Designing a Nanobody Against a Prevotellaceae MORN Repeat Protein

How can a binder's loops grip β-strands that mix greasy and aromatic side chains with charged ones? This site on a Prevotellaceae MORN repeat protein asks a nanobody to cover nonpolar surface without stranding charges. Nothing here is measured: structures and binding effects alike are computational predictions.

Target: MKKILSVLVLLLGFTTLQAQEKYMEHDADGKLRVSGFIDKKTKKQVGHWVTYGQNGLKTSEADYVNGEKDGRAYEYDSFGHVTLVETYRNGILDGLFLQYYDSESKNAQPKLYVRSFYRDGQKEGSEIVYEVNGAILHKRRYKAGLMMTDTSYVGNKVYYTSLRKVSDPDSPDGYRYKEVVESAPYGIASSAPTHYGNVAPRRTPRTNKPVKAALKRSAAPKKATPAKAEPTPKPTKKDKLQVGADGSIKLG

Starting nanobody: QVQLVESGGGSVQAGGSLRLSCAASGKTLRIFDMGWFRQAPGKEREGVAALDVRTGTTYYADSVKGRFTVSLDNAKNTVYLQMNSLKPEDTALYYCAAVGLPPSNPLSTLEYLYWGQGTQVTVSA

Computed backbone of the complex, before any changes:
């Protein structure tokens, strides 16, 4: 009986009035700037939190559990359109990440800038970076925070970067990563993406330290250059407040 | 477009100090990270220091830890690199860089989209 009641209280503690109290903050003009809930005992953030700008529109919102973000978090531009979507688990990025260019006007749909995925606070899987006109700048793949490949589009060329392990006796692990860069003609007077041709690969040997050898990886130098534009992706989802896998925002 | 303008380079004797500045301007794309990179003659460009604009978290190459400090003035959209105890090995062209998404490796050149033209730092023995 007591264990069952204790479990029910804990499960309900995130949603019951007994476990939390409303938090509000106003500016000097009396306008609401922060709204949320705190746990009465711990004073930690719980429940849904919203911040507001001077124009009265939301600037951010997120859900909290025991003082940490958990679930989707959003940031907004001055027109009230979403510019950032993050997915948190226990205060750590885990899941879909979307960022948008700031809106050009109140009526313009936000344009997708980047779609990434996180696992346990590190990038994992695909990442796509777009120009404001919808053209792809980069297509990348990550594994445990390490950029394994990059395809970038610059003018009439495409650049392929990948990592290769090379022997390094001075490294703690006995190896380091070396970037291999190749290029090819791309989209000659055409917007259609093409694989690189028979152009000799350009290699730019670089040194990356292993991730575990430093909290921050040492980067081999290579400048990133913007790729040529491609068409804007189409929206795909129709639920109320949902963000599609392609970065579309629900209009419904 | 984000535009980056570096300043504060120059010549100094070993053991001296310099402060580099990088002002960001232009299109209102959110900047997640700003970083400092350097390229010595005959060497590849390497990451020196970086800063997460949202959290203030800083990252340093091992060769500069304890000597260099990166900081941000949000009101001026300006990042600084304070360089103390300079060595001749620090002689390089220093670049400011920025990116509008969180980098997985803040010291990797591959992760940055916008670059300044660079400012020269020369450290004489």
């Amino acid at each position: 009986m007591k264990k069952i009641l204790s479990v029910l209280v804990l499960l309900l503690g995130f949603t019951t009035l007994q476990a939390q109290e409303k938090y509000m903050e106003h500016d000097a003009d009396g306008k609401l700037r922060v709204s949320g809930f705190i746990d009465k005992k711990t004073k930690k953030q719980v429940g849904h939190w919203v911040t507001y700008g001077q124009n009265g529109l939301k600037t951010s919102e997120a859900d909290y559990v025991n003082g940490e973000k958990d679930g989707r978090a959003y940031e907004y531009d001055s027109f009230g359109h979403v510019t950032l979507v993050e997915t948190y688990r226990n205060g750590i990025l885990d899941g879909l990440f979307l960022q948008y260019y700031d809106s050009e006007s109140k009526n313009a749909q936000p344009k997708l800038y980047v779609r990434s995925f996180y696992r346990d606070g590190q990038k994992e899987g695909s990442e796509i970076v777009y120009e404001v006109n919808g053209a792809i700048l980069h297509k990348r793949r990550y594994k445990a925070g390490l950029m394994m490949t990059d395809t970038s589009y610059v003018g009439n060329k495409v650049y392929y970067t990948s990592l290769r392990k090379v022997s390094d006796p001075d490294s703690p692990d006995g190896y380091r990563y070396k970037e291999v860069v190749e290029s090819a003609p791309y989209g000659i007077a055409s917007s259609a993406p093409t694989h690189y041709g028979n152009v000799a690969p350009r290699r730019t040997p670089r040194t990356n330290k292993p991730v575990k050898a430093a909290l921050k990886r040492s980067a081999a130098p290579k400048k990133a250059t913007p790729a040529k534009a491609e068409p804007t992706p189409k929206p795909t989802k129709k639920d109320k407040l949902q963000v599609g896998a392609d970065g579309s925002i629900k209009l419904g | 477009q984000v535009q980056l303008v570096e300043s504060g380079g120059g010549s100094v004797q070993a053991g001296g100090s310099l402060r580099l500045s990088c002002a960001a301007s232009g299109k209102t794309l959110r900047i997640f990270d700003m970083g400092w990179f350097r390229q010595a003659p005959g060497k590849e460009r390497e990451g020196v220091a970086a800063l997460d604009v949202r959290t203030g978290t800083t990252y340093y190459a091992d060769s500069v830890k304890g000597r260099f400090t990166v900081s941000l003035d949000n009101a001026k959209n300006t990042v600084y690199l304070q360089m103390n105890s300079l060595k001749p090995e620090d002689t390089a062209l220093y670049y400011c860089a920025a990116v509008g998404l969180p980098p997985s490796n803040p010291l990797s050149t591959l992760e940055y989209l916008y670059w300044g033209q660079g400012t020269q730092v020369t450290v004489s023995a």

Numbering is sequential along each chain, not by an antibody scheme. Mutated residues are always the binder's, and each step is compared with the parent, the best design so far.

1. Q: In CDR3, Leu101 rests against target Tyr113 and Val114, and Leu113 against target Leu137. What do Leu101 to Phe and Leu113 to Ala do to binding?

A: They greatly enhance predicted binding, giving a new parent. In a shifted pose, Phe101 also reaches target Phe97 and Val129, while Ala113 only grazes target Tyr113. The ring may fill this hydrophobic patch better, though neither mutation is tested alone.

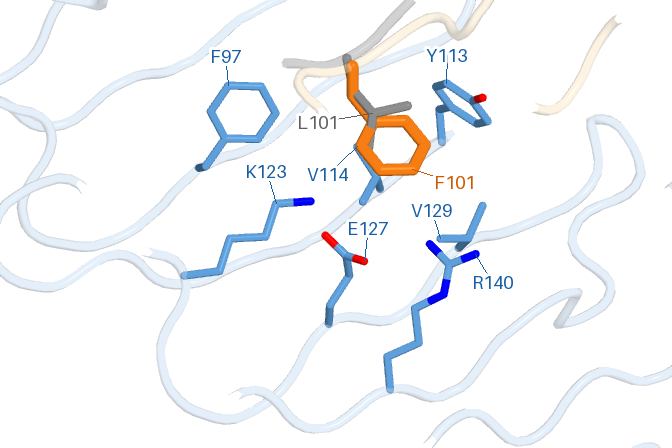
Leu101 to Phe near target Phe97, Tyr113, Val114 and Val129, with the old side chain gray, the new orange and the target blue. The close-ups each come from a single predicted structure, whose polar contacts are dashed; the text follows the consensus of the predictions, so the two can differ.

2. Q: Phe32 in CDR1 contacts target Leu84, Phe97 and Gln99. Pro102 in CDR3 touches target Phe97 and hydrogen-bonds through its backbone to target Lys123. Would a variant with Phe32 to Thr and Pro102 to Ile bind better or worse?

A: Much worse, by prediction, so the parent stays. No reliable pose emerges. Losing the aromatic ring, proline's rigidity or both could be responsible.

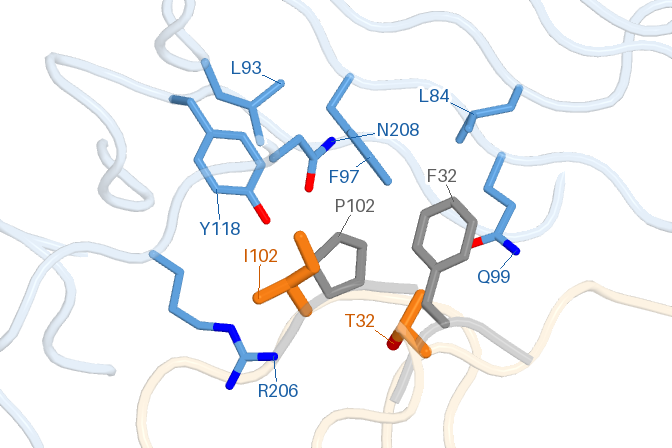
Phe32 to Thr and Pro102 to Ile, with target Leu84, Phe97 and Gln99.

3. Q: Arg30 in CDR1 forms a salt bridge with target Glu75 and a hydrogen bond to target Thr83, while Pro102 meets target Phe97 and Lys123. After Arg30 to Lys and Pro102 to Arg, is binding more or less avid?

A: Far less avid, the model suggests, and it cannot place the binder with confidence. Lysine keeps the charge, so suspicion falls on replacing proline again, without proof.

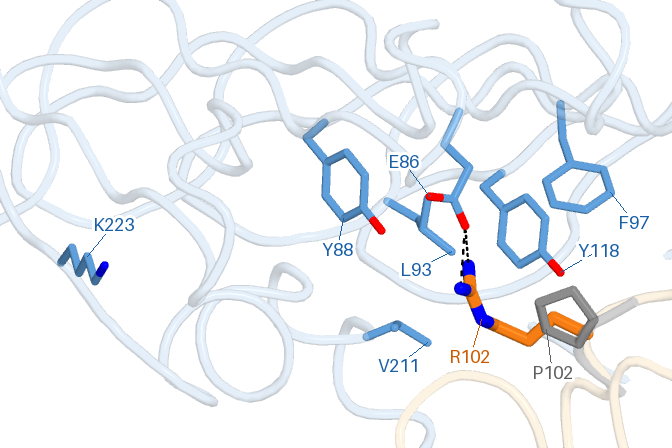
Pro102 to Arg, with target Glu86, Phe97 and Tyr118.

4. Q: Is Arg30 to Gln alone, at that contact with target Glu75 and Thr83, expected to increase affinity?

A: No; a large decrease is expected, with no dependable pose. Neutral glutamine cannot form the salt bridge, which this parent may rely on.

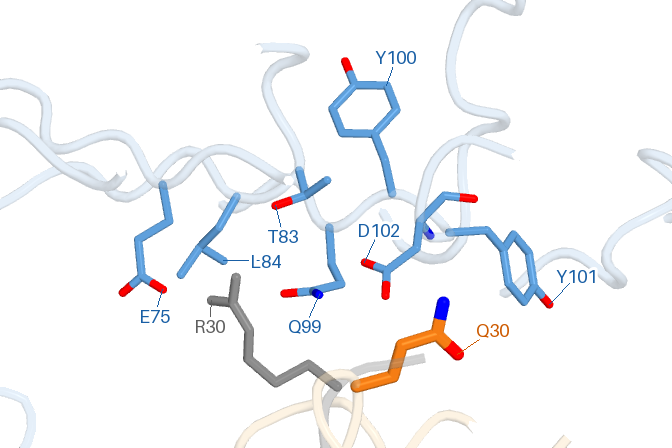
Arg30 to Gln laid onto the parent's pose, near target Glu75 and Thr83.

5. Q: Arg30 pairs with target Glu75, while Ser108 in CDR3 has no steady partner. What do Arg30 to Val and Ser108 to Gly do?

A: They severely impair predicted binding and leave the pose uncertain. Valine also removes the charge, though glycine may add harm by loosening the loop.

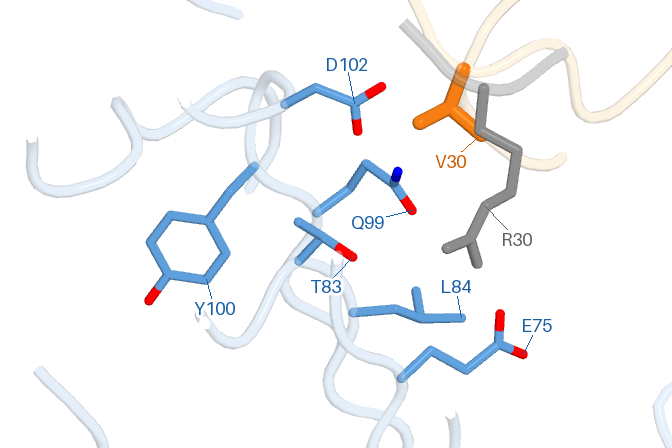
Arg30 to Val laid onto the parent's pose, near target Glu75, Thr83 and Leu84.

6. Q: Gly100 in CDR3 brushes target Gln99 and Tyr113. Would Gly100 to Thr bind better or worse?

A: Much worse, by prediction, so the parent stays. Threonine hydrogen-bonds to both residues, but the pose shifts and binder Glu111 loses target Met147. The local gain may come at the expense of this parent's overall fit.

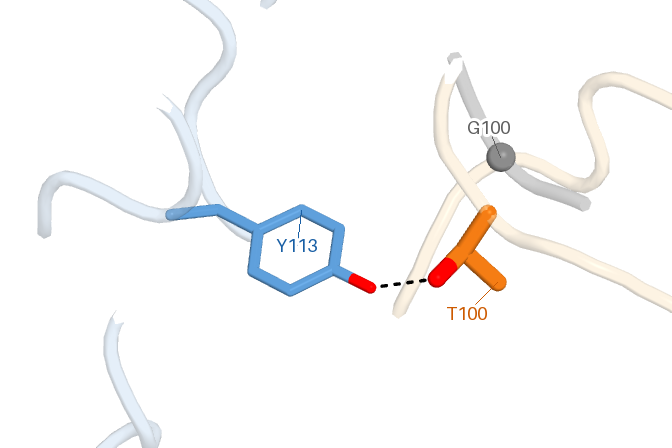
Gly100 to Thr beside target Tyr113.

7. Q: Ser104 in CDR3 lies against target Lys123 and Tyr142 and hydrogen-bonds to the backbone of target Gly145. After Ser104 to Gly, is binding more or less avid?

A: More avid in the model, and this becomes the parent. Glycine only skims those residues, but the pose shifts and binder Glu111 settles against target Tyr142. A flexible turn may be worth more than the hydrogen bond.

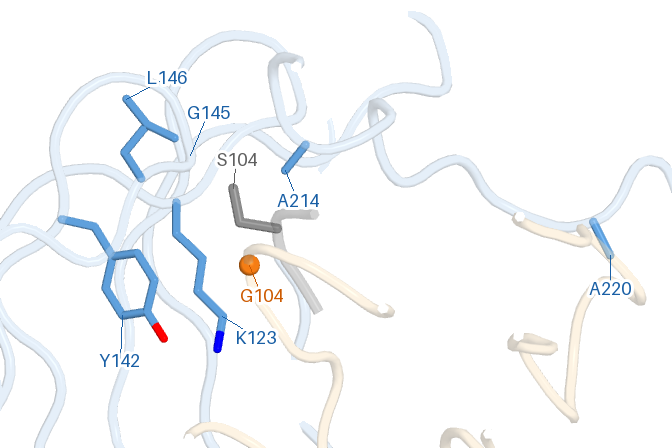
Ser104 to Gly, with target Lys123, Tyr142 and Gly145.

8. Q: Arg30 pairs with target Glu75, and Phe32 contacts target Leu84 and Gln99. Are Arg30 to Lys and Phe32 to Trp expected to increase affinity?

A: Yes, an increase is expected, and both carry forward. Trp32 adds target Phe97, and binder framework residue Glu44 reaches target Arg206. Lys30 leaves target Glu75 and merely grazes target Asp102, while binder Arg54 loses its salt bridge to target Glu86. The larger ring may outweigh these losses, but its effect is not isolated.

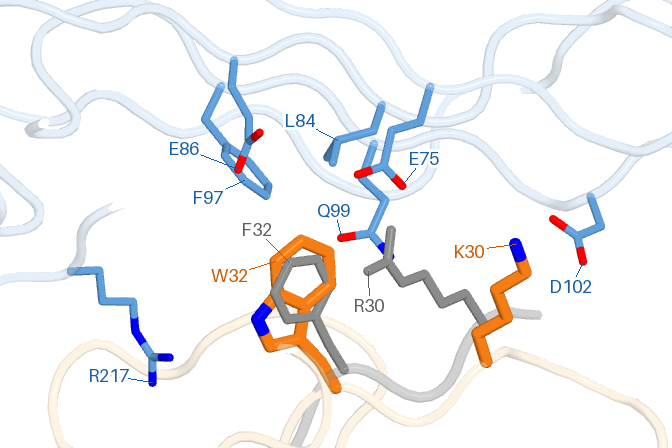
Phe32 to Trp and Arg30 to Lys, with target Glu75, Leu84, Phe97 and Gln99.

9. Q: Phe101 covers target Tyr113, Val114 and Val129, while Ala113 brushes target Gly197 and Val199. What do Phe101 to Pro and Ala113 to Glu do?

A: They sharply impair predicted binding, and the parent stays. The binder docks differently, with Pro101 on target Val85 and Leu98, and Glu113 paired with target Arg72. Proline is probably too short and constrained for the original patch, though glutamate may share the blame.

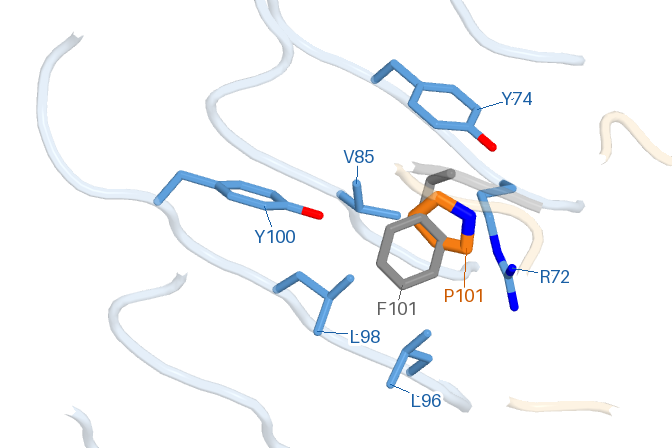
Phe101 to Pro, the parent laid onto the new pose, near target Arg72, Val85 and Leu98.

10. Q: Ile31 in CDR1 makes no steady target contact. Would Ile31 to Pro bind better or worse?

A: Much worse, by prediction. Proline makes no steady contact either, but the pose shifts: binder Tyr59 loses target Leu215, and binder Pro103 loses its backbone hydrogen bond to target Arg217. Proline may distort the loop beside Trp32.

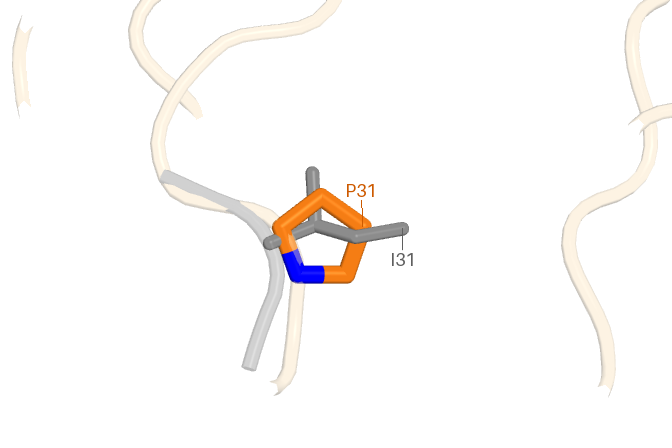
Ile31 to Pro, the parent laid onto the new pose, with no target residue close enough to draw.

11. Q: Trp32 spans target Leu84, Phe97 and Gln99. After Trp32 to Thr, is binding more or less avid?

A: Less avid in the model, so tryptophan stays. Threonine only grazes target Gln99, and binder Glu44 loses target Arg206 as the pose shifts. A small polar side chain apparently cannot cover this surface.

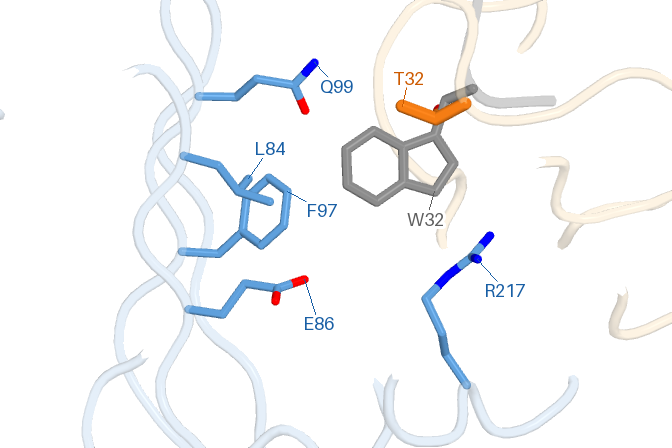
Trp32 to Thr, with target Leu84, Phe97 and Gln99.

12. Q: Leu29 in CDR1 contacts target Tyr101 and Tyr113. In CDR3, Gly104 skims target Lys123, Tyr142, Gly145 and Ala214, and Tyr112 has no steady partner. Are Leu29 to Phe, Gly104 to Ser and Tyr112 to Leu expected to increase affinity?

A: No; a large decrease is expected, and none is kept. Phe29 touches the same tyrosines, Leu112 remains unpartnered, and Ser104 regains its hydrogen bond to target Gly145. But the pose shifts, breaking the salt bridges from binder Asp33 and Asp52 to target Arg217. Step 7 makes serine a suspect, though any of the three could contribute.

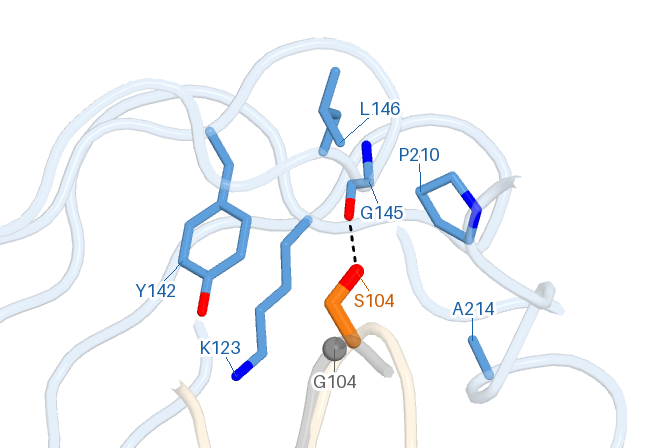
Gly104 to Ser, with target Lys123, Tyr142 and Gly145.

13. Q: Tyr59 in CDR2 rests on target Leu215, Gly100's backbone hydrogen-bonds to target Gln99, and Phe101 covers target Tyr113, Val114 and Val129. What do Tyr59 to Gln, Gly100 to Thr and Phe101 to Met do?

A: They enhance predicted binding, giving a new parent. Gln59 largely releases target Leu215, Thr100 adds a hydrogen bond to target Tyr113, and Met101 keeps the ring's partners. Binder Asn105 gains a backbone hydrogen bond with target Gly145, while binder Leu110 loses one to target Arg140. Flexible methionine may accommodate the threonine disfavored in step 6, but other positions have changed too.

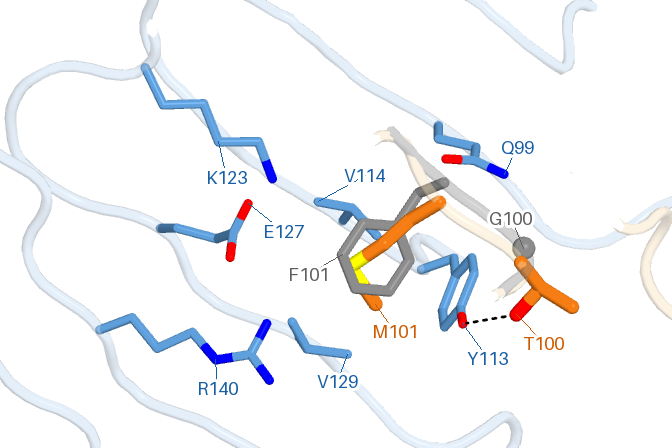
Gly100 to Thr and Phe101 to Met, with target Gln99, Tyr113, Val114 and Val129.

14. Q: Met101 contacts target Tyr113, Val114 and Val129. Pro103 in CDR3 leans on target Arg217 and hydrogen-bonds to it through the backbone. Would Met101 to Thr and Pro103 to Glu bind better or worse?

A: Much worse, by prediction, with no trustworthy pose. Threonine probably underfills the patch, and losing proline may relax the loop, even though glutamate could pair with arginine.

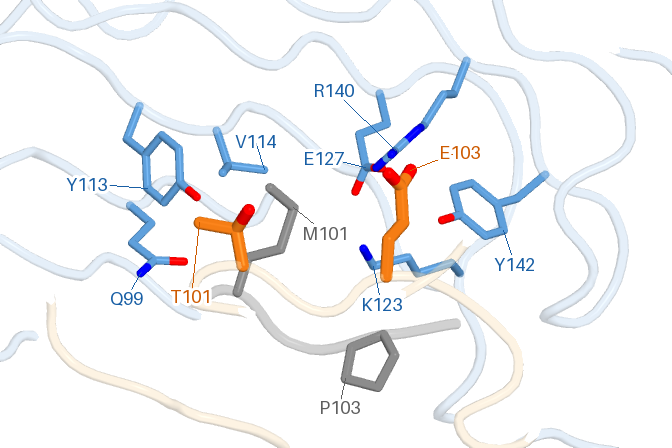
Met101 to Thr and Pro103 to Glu laid onto the parent's pose, near target Tyr113, Val114 and Lys123.

The best design comes from step 13 and is predicted, with a confident interface, to bind far better than the start. It carries Lys30, Trp32, Gln59, Thr100, Met101, Gly104 and Ala113.

Final nanobody: QVQLVESGGGSVQAGGSLRLSCAASGKTLKIWDMGWFRQAPGKEREGVAALDVRTGTTQYADSVKGRFTVSLDNAKNTVYLQMNSLKPEDTALYYCAAVTMPPGNPLSTLEYAYWGQGTQVTVSA

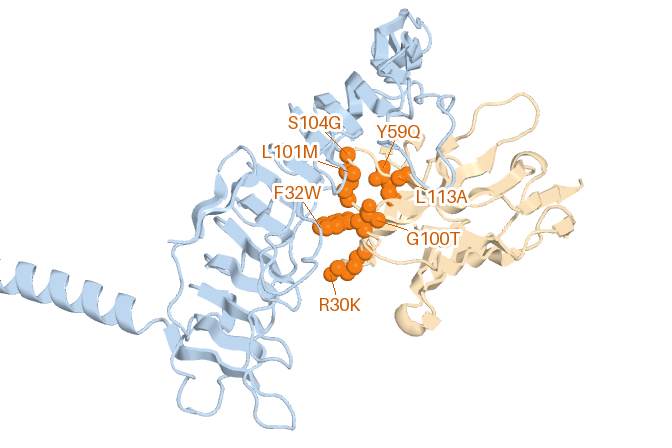
The final complex, target pale blue and binder pale orange, with side chains that differ from the start as orange spheres.

For this target, the predictions favor a large aromatic at binder position 32, over target Leu84, Phe97 and Gln99, and a sizable hydrophobic side chain at 101, against target Tyr113, Val114 and Val129. They favor glycine at 104 and retaining Pro102 and Pro103, although those prolines are only replaced alongside other mutations. Every improved design keeps a positive charge at 30, even without its salt bridge, while threonine at 100 depends on context.

The final model also pairs binder Asp33 and Asp52 with target Arg217, and binder Arg54 with target Glu75, and seats binder Leu110 against target Met147. These positions are untested but seem worth preserving. The predictions argue against proline at 31, small side chains at 32 or 101, and chasing a local hydrogen bond at the cost of the overall fit.